Interviewer: The target is a ParB-like nuclease domain from Pseudomonadota.

Target sequence: MIKPMITQIFQSVGATLNPESPPLISCQKHLDMNVVRNKMAHFQVFVVRVHDVELRGKRYWLVVDGHHNLAAALLSGKPIKWKEPPRKYQNIMKKYTASELEHFLIQNVTDSPHFYVATGRTVMELL

Starting minibinder sequence: MVEFKSEKDFEEFEEEIFSKPPENALAFALFMIGNAGEGYRERFEEIAEELEERVKRKEEAESQ

Structure prediction before any mutation:
């Protein structure tokens, strides 16, 4: 089956995507392939920033910055450095209670529902 | 959504995808299914299906 192979692939390109890590999800609207190509050509390590968050009782790593870096790392096979969200993002999120943050993250996505990075499939429990 | 300037631009990028190790290319293609707009999602699904076959064949060849 494809699932075990995909998990293994992500483990090989990322620093620590192990069985205990929360699922990696995204809801980004735009990805410019020329930017991805340029990053593949010019960088050896790619920073991707994730928000470790619980949504509707399940824990996720939500990609909040570095979507082009993630794409470049996956295609090139070069390593990812996983980091916390940017400080500006953190400062905004401090203004919310846990319940308000959950509502914001689930209800205020742009034109793209959350999807699993590893499969491209929609995260149905967050619709 | 994913945007390409032209069909030729997409075809050139597709060649680059298939020039990479199939495991890496597959992980990328699956991520792109999630990102792609309506006009490109099916194409990345087709790319992923082909890459799944290539990964399978490689694993079988390496299996003892």
């Amino acid at each position: 089956m494809i699932k075990p192979m995909i998990t293994q692939i992500f483990q090989s390109v990322g620093a620590t995507l192990n069985p205990e890590s929360p699922p990696l999800i995204s809801c980004q609207k735009h990805l410019d392939m020329n930017v991805v190509r340029n990053k593949m050509a010019h960088f050896q390590v790619f920073v991707v920033r994730v928000h470790d968050v619980e949504l509707r009782g399940k824990r996720y790593w939500l990609v909040v910055d570095g979507h082009h870096n993630l794409a470049a790392a996956l295609l090139s096979g070069k390593p990812i450095k996983w980091k916390e969200p940017p400080r500006k993002y953190q400062n905004i999120m401090k203004k919310y209670t846990a319940s308000e943050l959950e509502h914001f993250l689930i209800q205020n996505v742009t034109d793209s529902p959350h999807f699993y990075v590893a499969t491209g499939r929609t995260v149905m429990e967050l619709l | 959504m994913v945007e390409f300037k032209s069909e030729k631009d997409f075809e050139e990028f597709e060649e680059e995808i298939f020039s990479k190790p199939p495991e890496n290319a597959l992980a990328f293609a699956l991520f792109m299914i999630g990102n792609a707009g309506e006009g490109y999602r099916e194409r990345f699904e087709e790319i992923a299906e082909e890459l799944e076959e290539r990964v399978k064949r490689k694993e079988e060849a390496e299996s003892q």

All structures and changes in binding here are predictions, not measurements.

How does the binder variant E3H+F28V+F31L affect recognition of the target?

Designer: Predicted recognition suffers badly. In the parent's second helix, F28 rests against target A71, L74 and L75, and F31 against target L70, A71, L74, F115 and V117. Binder E3 only grazes target L31. The variant has no reliable pose. Smaller side chains may underfill this hydrophobic patch, but no single mutation can be blamed.

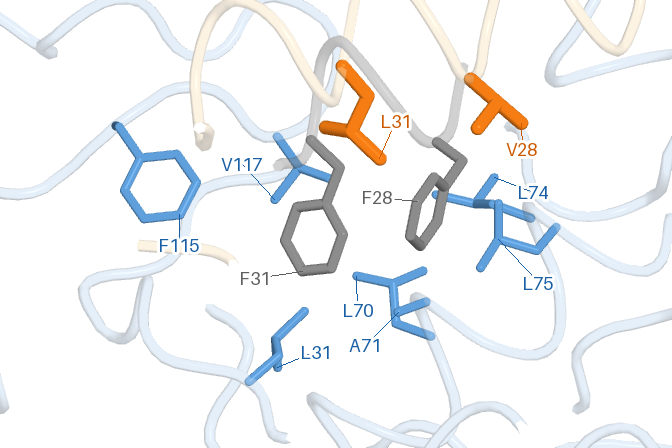
Binder F31L and F28V beside target A71, L74 and F115, with old side chains gray, new ones orange and target residues blue. Only one of the repeated predictions is pictured each time, with dashes for its possible hydrogen bonds; the text goes by what most predictions agree on, which may be fewer bonds.

Interviewer: What does F13Y+E16Q+F28Y do to complex formation?

Designer: It is predicted to be strongly disfavoured, with no dependable placement. In the parent's first helix, F13 touches target M33, R37 and L75, and E16 forms a salt bridge with target R37. Removing that charge or pushing hydroxyls against nonpolar surface could each contribute.

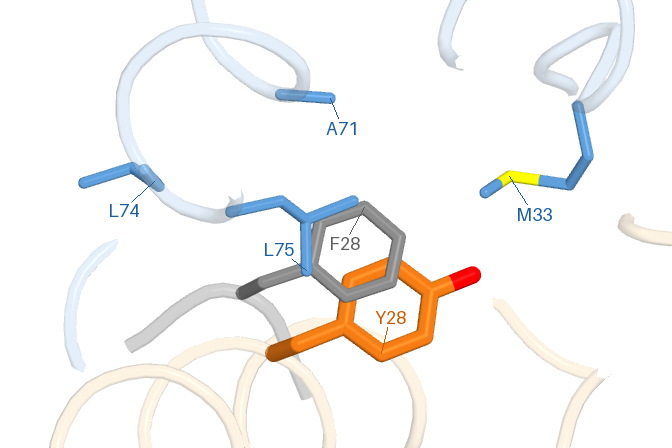
Binder F28Y beside target M33, A71, L74 and L75.

Interviewer: Does M1G favour binding or disfavour it?

Designer: Neither, by prediction, so the parent stays. The binder's first residue keeps its backbone hydrogen bond to target K29 and trades target H30 for L31. Binder V2 replaces M32 against target M33. Backbone bonding presumably has little need of methionine's side chain.

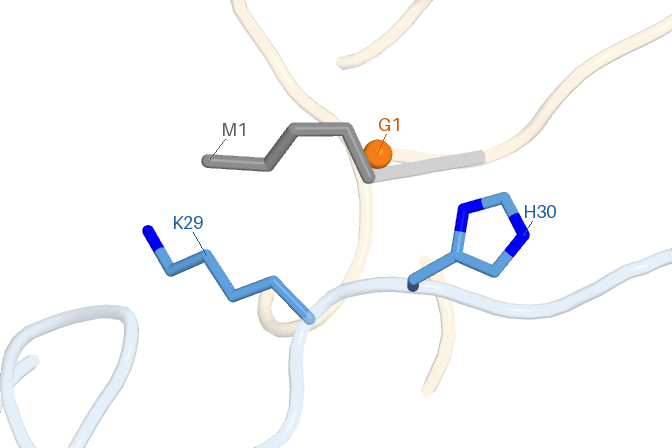
Binder M1G beside target K29 and H30.

Interviewer: Does E3S+F13M+E23A lose or gain affinity relative to the parent?

Designer: It loses predicted affinity. Binder M13 still reaches target M33 but no longer R37 or L75, while binder positions 3 and 23 keep their partners. Binder L30 also loses its backbone bond to target G120, and binder M32 leaves target M33. The cause could lie with any of the mutations.

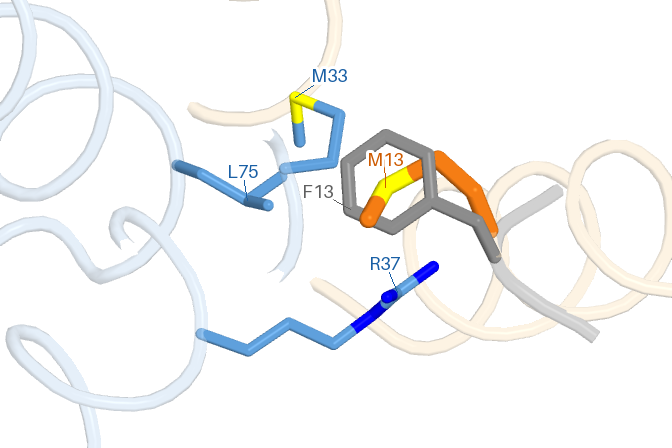
Binder F13M beside target M33, R37 and L75.

Interviewer: How does E52V look for binding?

Designer: Very poor: modelled binding deteriorates sharply, and the pose becomes uncertain. E52, in the binder's third helix, only brushes target I2, so the contacts don't explain this. Valine's low helix propensity might matter.

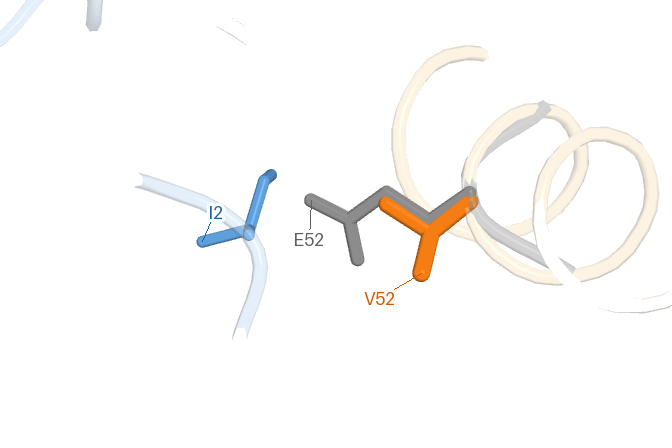
Binder E52V, laid onto the parent's pose, near target I2.

Interviewer: What happens to recognition with N24L+L30M+I33T?

Designer: It is expected to suffer greatly. In the parent's second helix, L30 lies against target I6 and T119 and bonds to target G120 through the backbone. Binder I33 also meets that glycine, while binder N24 makes only glancing contact. No convincing complex emerges to show which mutation matters.

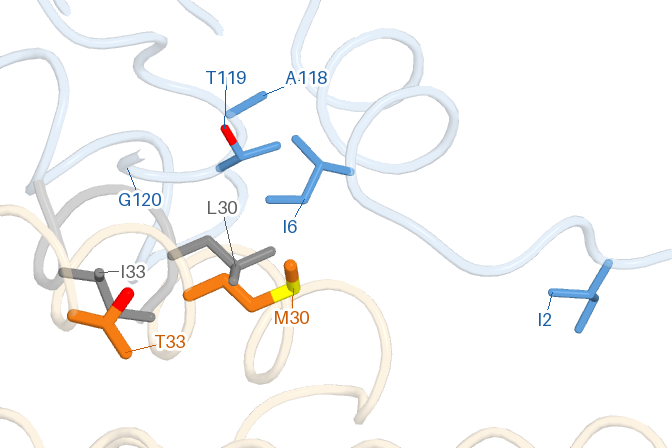
Binder L30M and I33T beside target I6, T119 and G120.

Interviewer: What is the prediction for complex formation with A27V?

Designer: Strongly disfavoured, without a settled pose. A27, in the binder's second helix, sits against target F10 and L74. Valine branches close to the backbone, which probably suits neither this snug site nor the helix.

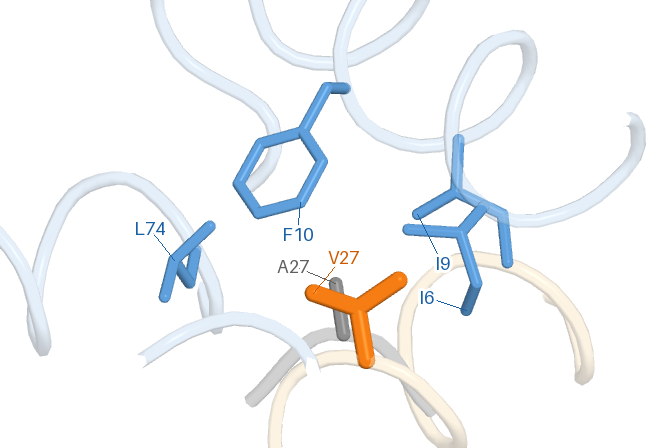
Binder A27V beside target I6, I9, F10 and L74.

Interviewer: Is binding favoured or disfavoured by N35V?

Designer: Favoured in the prediction, and this variant becomes the parent. In the binder's second helix, N35 touches target L31, whereas V35 settles against target K29 and F115. A nonpolar side chain plausibly suits the aromatic ring and the lysine's hydrocarbon stem better than an amide does.

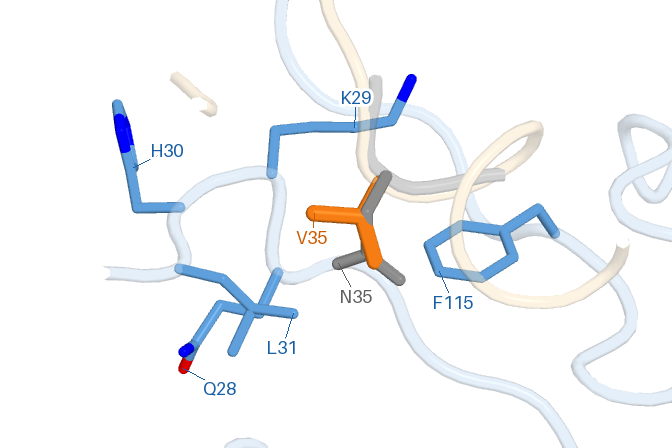
Binder N35V beside target K29, L31 and F115.

Interviewer: Does F31L alone gain or lose affinity against this new parent?

Designer: It loses a great deal of predicted affinity. The leucine keeps target A71, L74 and F115 but misses L70 and V117. Elsewhere, binder M32 parts from target L31, and binder M1 swaps its bond to target H30 for packing against K29. The site appears to need the ring's reach.

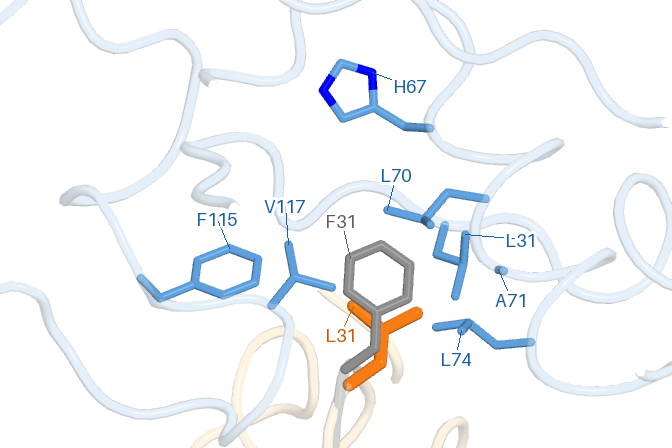
Binder F31L beside target L70, L74, F115 and V117.

Interviewer: How does binding look with A27F?

Designer: Poor; computed binding weakens. In this parent A27 touches target I9 and L74. The ring meets target F10 and L74 instead, binder E23 loses target I9, and binder R41 comes near the similarly charged target K29. The bulk seems to shift the interface.

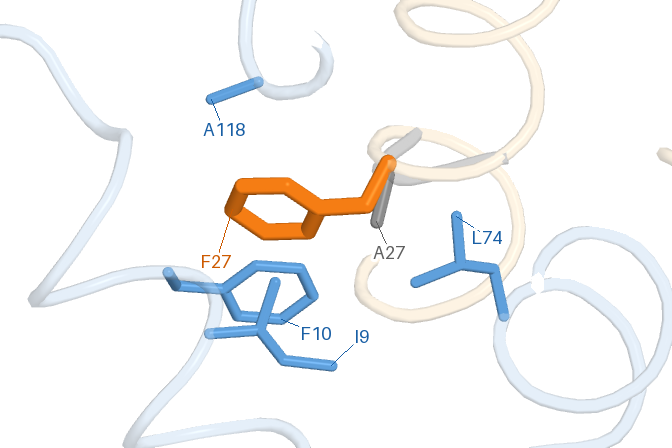
Binder A27F beside target I9, F10 and L74.

Interviewer: How well does F13M+I17N+I33Y recognise the target?

Designer: Far less well, by prediction, and it cannot be placed reliably. The mutations remove the binder's ring beside target M33, R37 and L75, make a first-helix residue near target L75 polar, and add bulk by target G120. Their effects can't be separated.

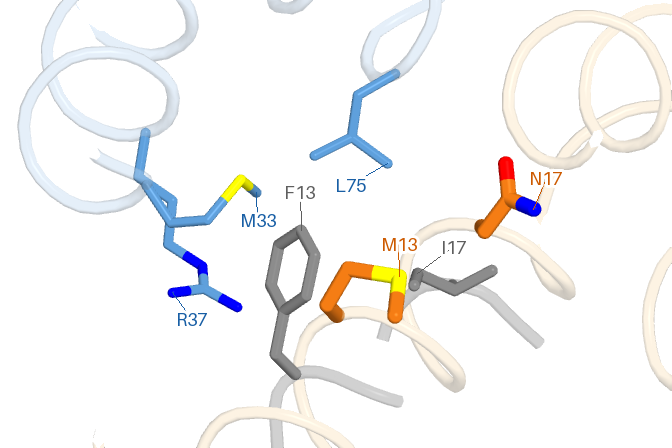
Binder F13M and I17N beside target M33, R37 and L75.

Interviewer: What should G34D do to complex formation?

Designer: It is predicted to disfavour it heavily, leaving no clear pose. G34, in the binder's second helix, hydrogen bonds through its backbone to target K29. Such a close approach may leave no room for a charged side chain.

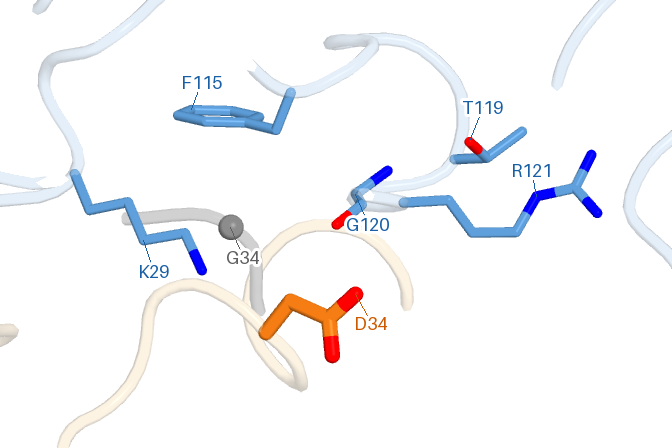
Binder G34D beside target K29, F115 and G120.

Interviewer: Does F13S help binding or hinder it?

Designer: Neither, the prediction suggests, and the parent is kept. Packing against target M33, R37 and L75 gives way to a hydrogen bond from the serine to target R37. That bond may compensate, or the ring may contribute less than its contacts imply. It cautions against blaming position 13 for the earlier combined losses.

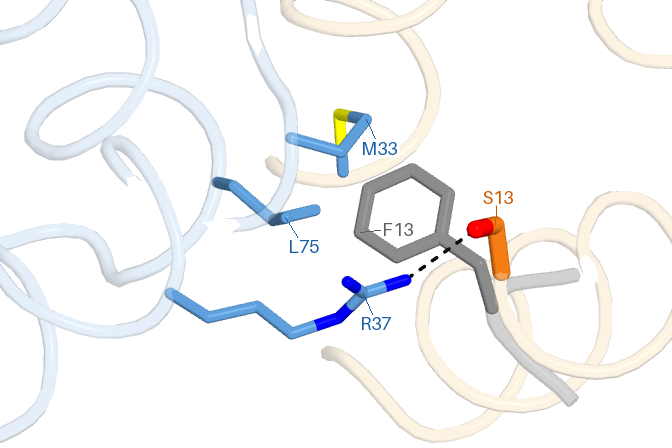
Binder F13S beside target M33, R37 and L75.

Interviewer: Is affinity lost or gained with K20I?

Designer: Predicted affinity falls steeply. Both lysine and isoleucine touch target L75 from the loop between the binder's first two helices, so the contacts offer no explanation. The loop might need a flexible or charged residue.

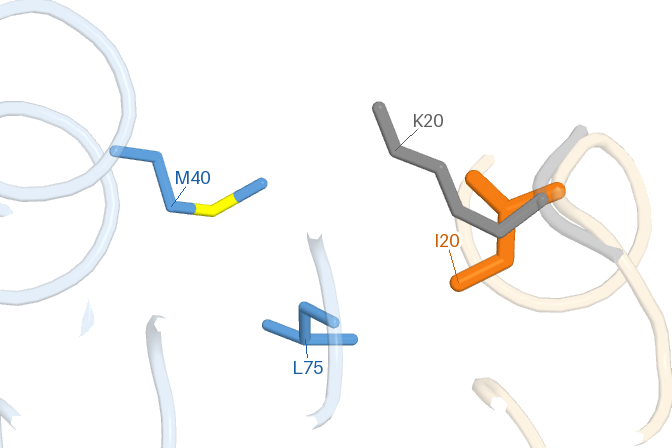
Binder K20I beside target M40 and L75.

Interviewer: How does K20L+F31R+I33W look?

Designer: Very poor for predicted binding, with no trustworthy pose. The parent's K20 touches target L75, its I33 touches target G120, and its F31 fills the hydrophobic patch. Burying arginine there is probably costly, though the other mutations may share the blame.

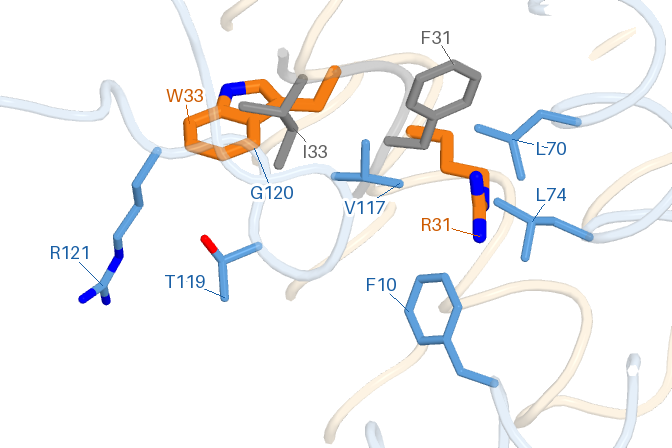
Binder F31R and I33W, laid onto the parent's pose, near target L70, L74, V117 and G120.

Interviewer: What effect does L30N+F31Y+M32V have on recognition?

Designer: Predicted recognition improves, and this becomes the parent. Binder Y31 keeps phenylalanine's partners, adds target L31 and hydrogen bonds to the backbone of target H67. Binder N30 gives up target I6, keeps T119 and bonds to the backbone of target A118. Binder V32 holds target M33 but releases L31.

Elsewhere, binder D9 gains a salt bridge to target R37, binder M1 bonds to target L31 instead of H30, and binder I33 leaves target G120. Adding hydrogen bonds while retaining the ring may explain the gain, but the credit belongs to the set.

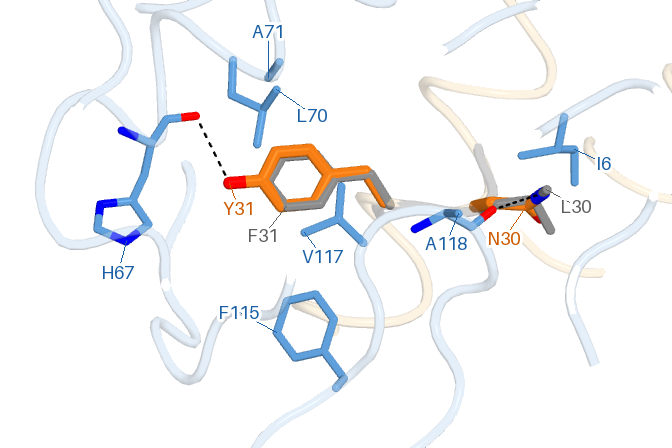
Binder F31Y and L30N beside target H67, L70, F115 and A118.

Interviewer: Does E52Q favour or disfavour binding?

Designer: Neither, as modelled, so the parent stands. Neither side chain holds a steady target contact from the binder's third helix. The charge seems dispensable, which hints that the earlier E52V loss reflects something about valine, although the parents differ.

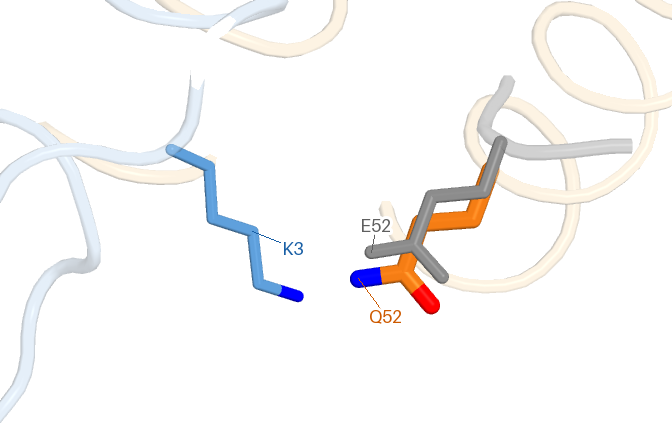
Binder E52Q near target K3.

Interviewer: Does A25P gain or lose affinity?

Designer: It is predicted to lose heavily, with no well-defined complex. Binder A25 only skims target L75, so lost contact is an unlikely cause. Proline lacks a backbone amide hydrogen and may distort the binder's second helix.

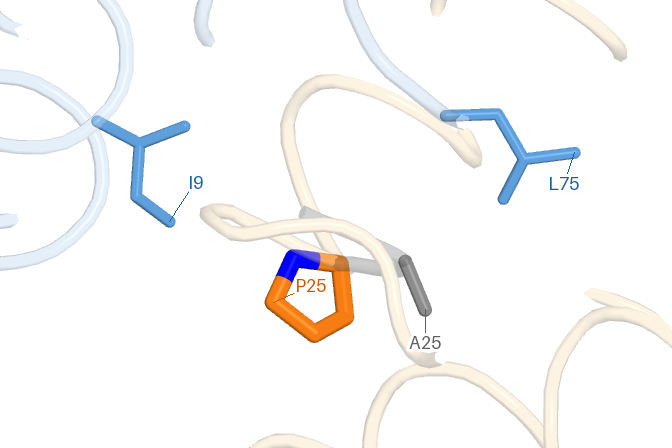
Binder A25P, laid onto the parent's pose, near target I9 and L75.

Interviewer: Which design comes out best overall?

Designer: The one carrying N35V and L30N+F31Y+M32V. It is predicted to bind better than the start, with a confidently modelled interface.

Final sequence: MVEFKSEKDFEEFEEEIFSKPPENALAFANYVIGVAGEGYRERFEEIAEELEERVKRKEEAESQ

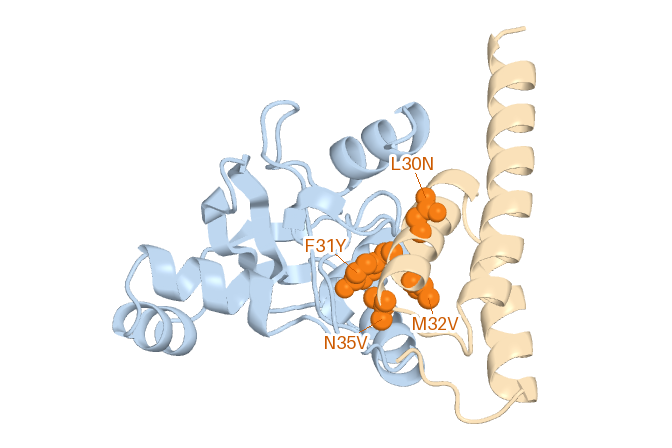
The final complex, with the target pale blue, the binder pale orange and side chains that differ from the start as orange spheres.

Interviewer: What does this target want from a binder?

Designer: The predictions favour a second helix that lays aromatic rings on the hydrophobic patch of target L70, A71, L74, L75, F115 and V117. The evidence is clearest at binder position 31, where leucine falls short and tyrosine, alongside N30 and V32, also reaches the target backbone. Binder F28 looks worth keeping, though it is only changed in combinations. Around these rings, the binder fares best with small residues at 27 and 34, a hydrogen-bonding one at 30 and a compact nonpolar one at 35.

At the edges, the favoured design pairs its N-terminal backbone with target K29, L31 and M33, and offers its acidic D9 and E16 to target R37. The binder tolerates glycine at 1, serine at 13 and glutamine at 52. The predictions argue against enlarging its A27, shrinking the ring at 31, or placing aspartate at 34 or proline at 25. They also disfavour K20I and E52V, so a mutation isn't safe merely because it seems to disturb little at the interface.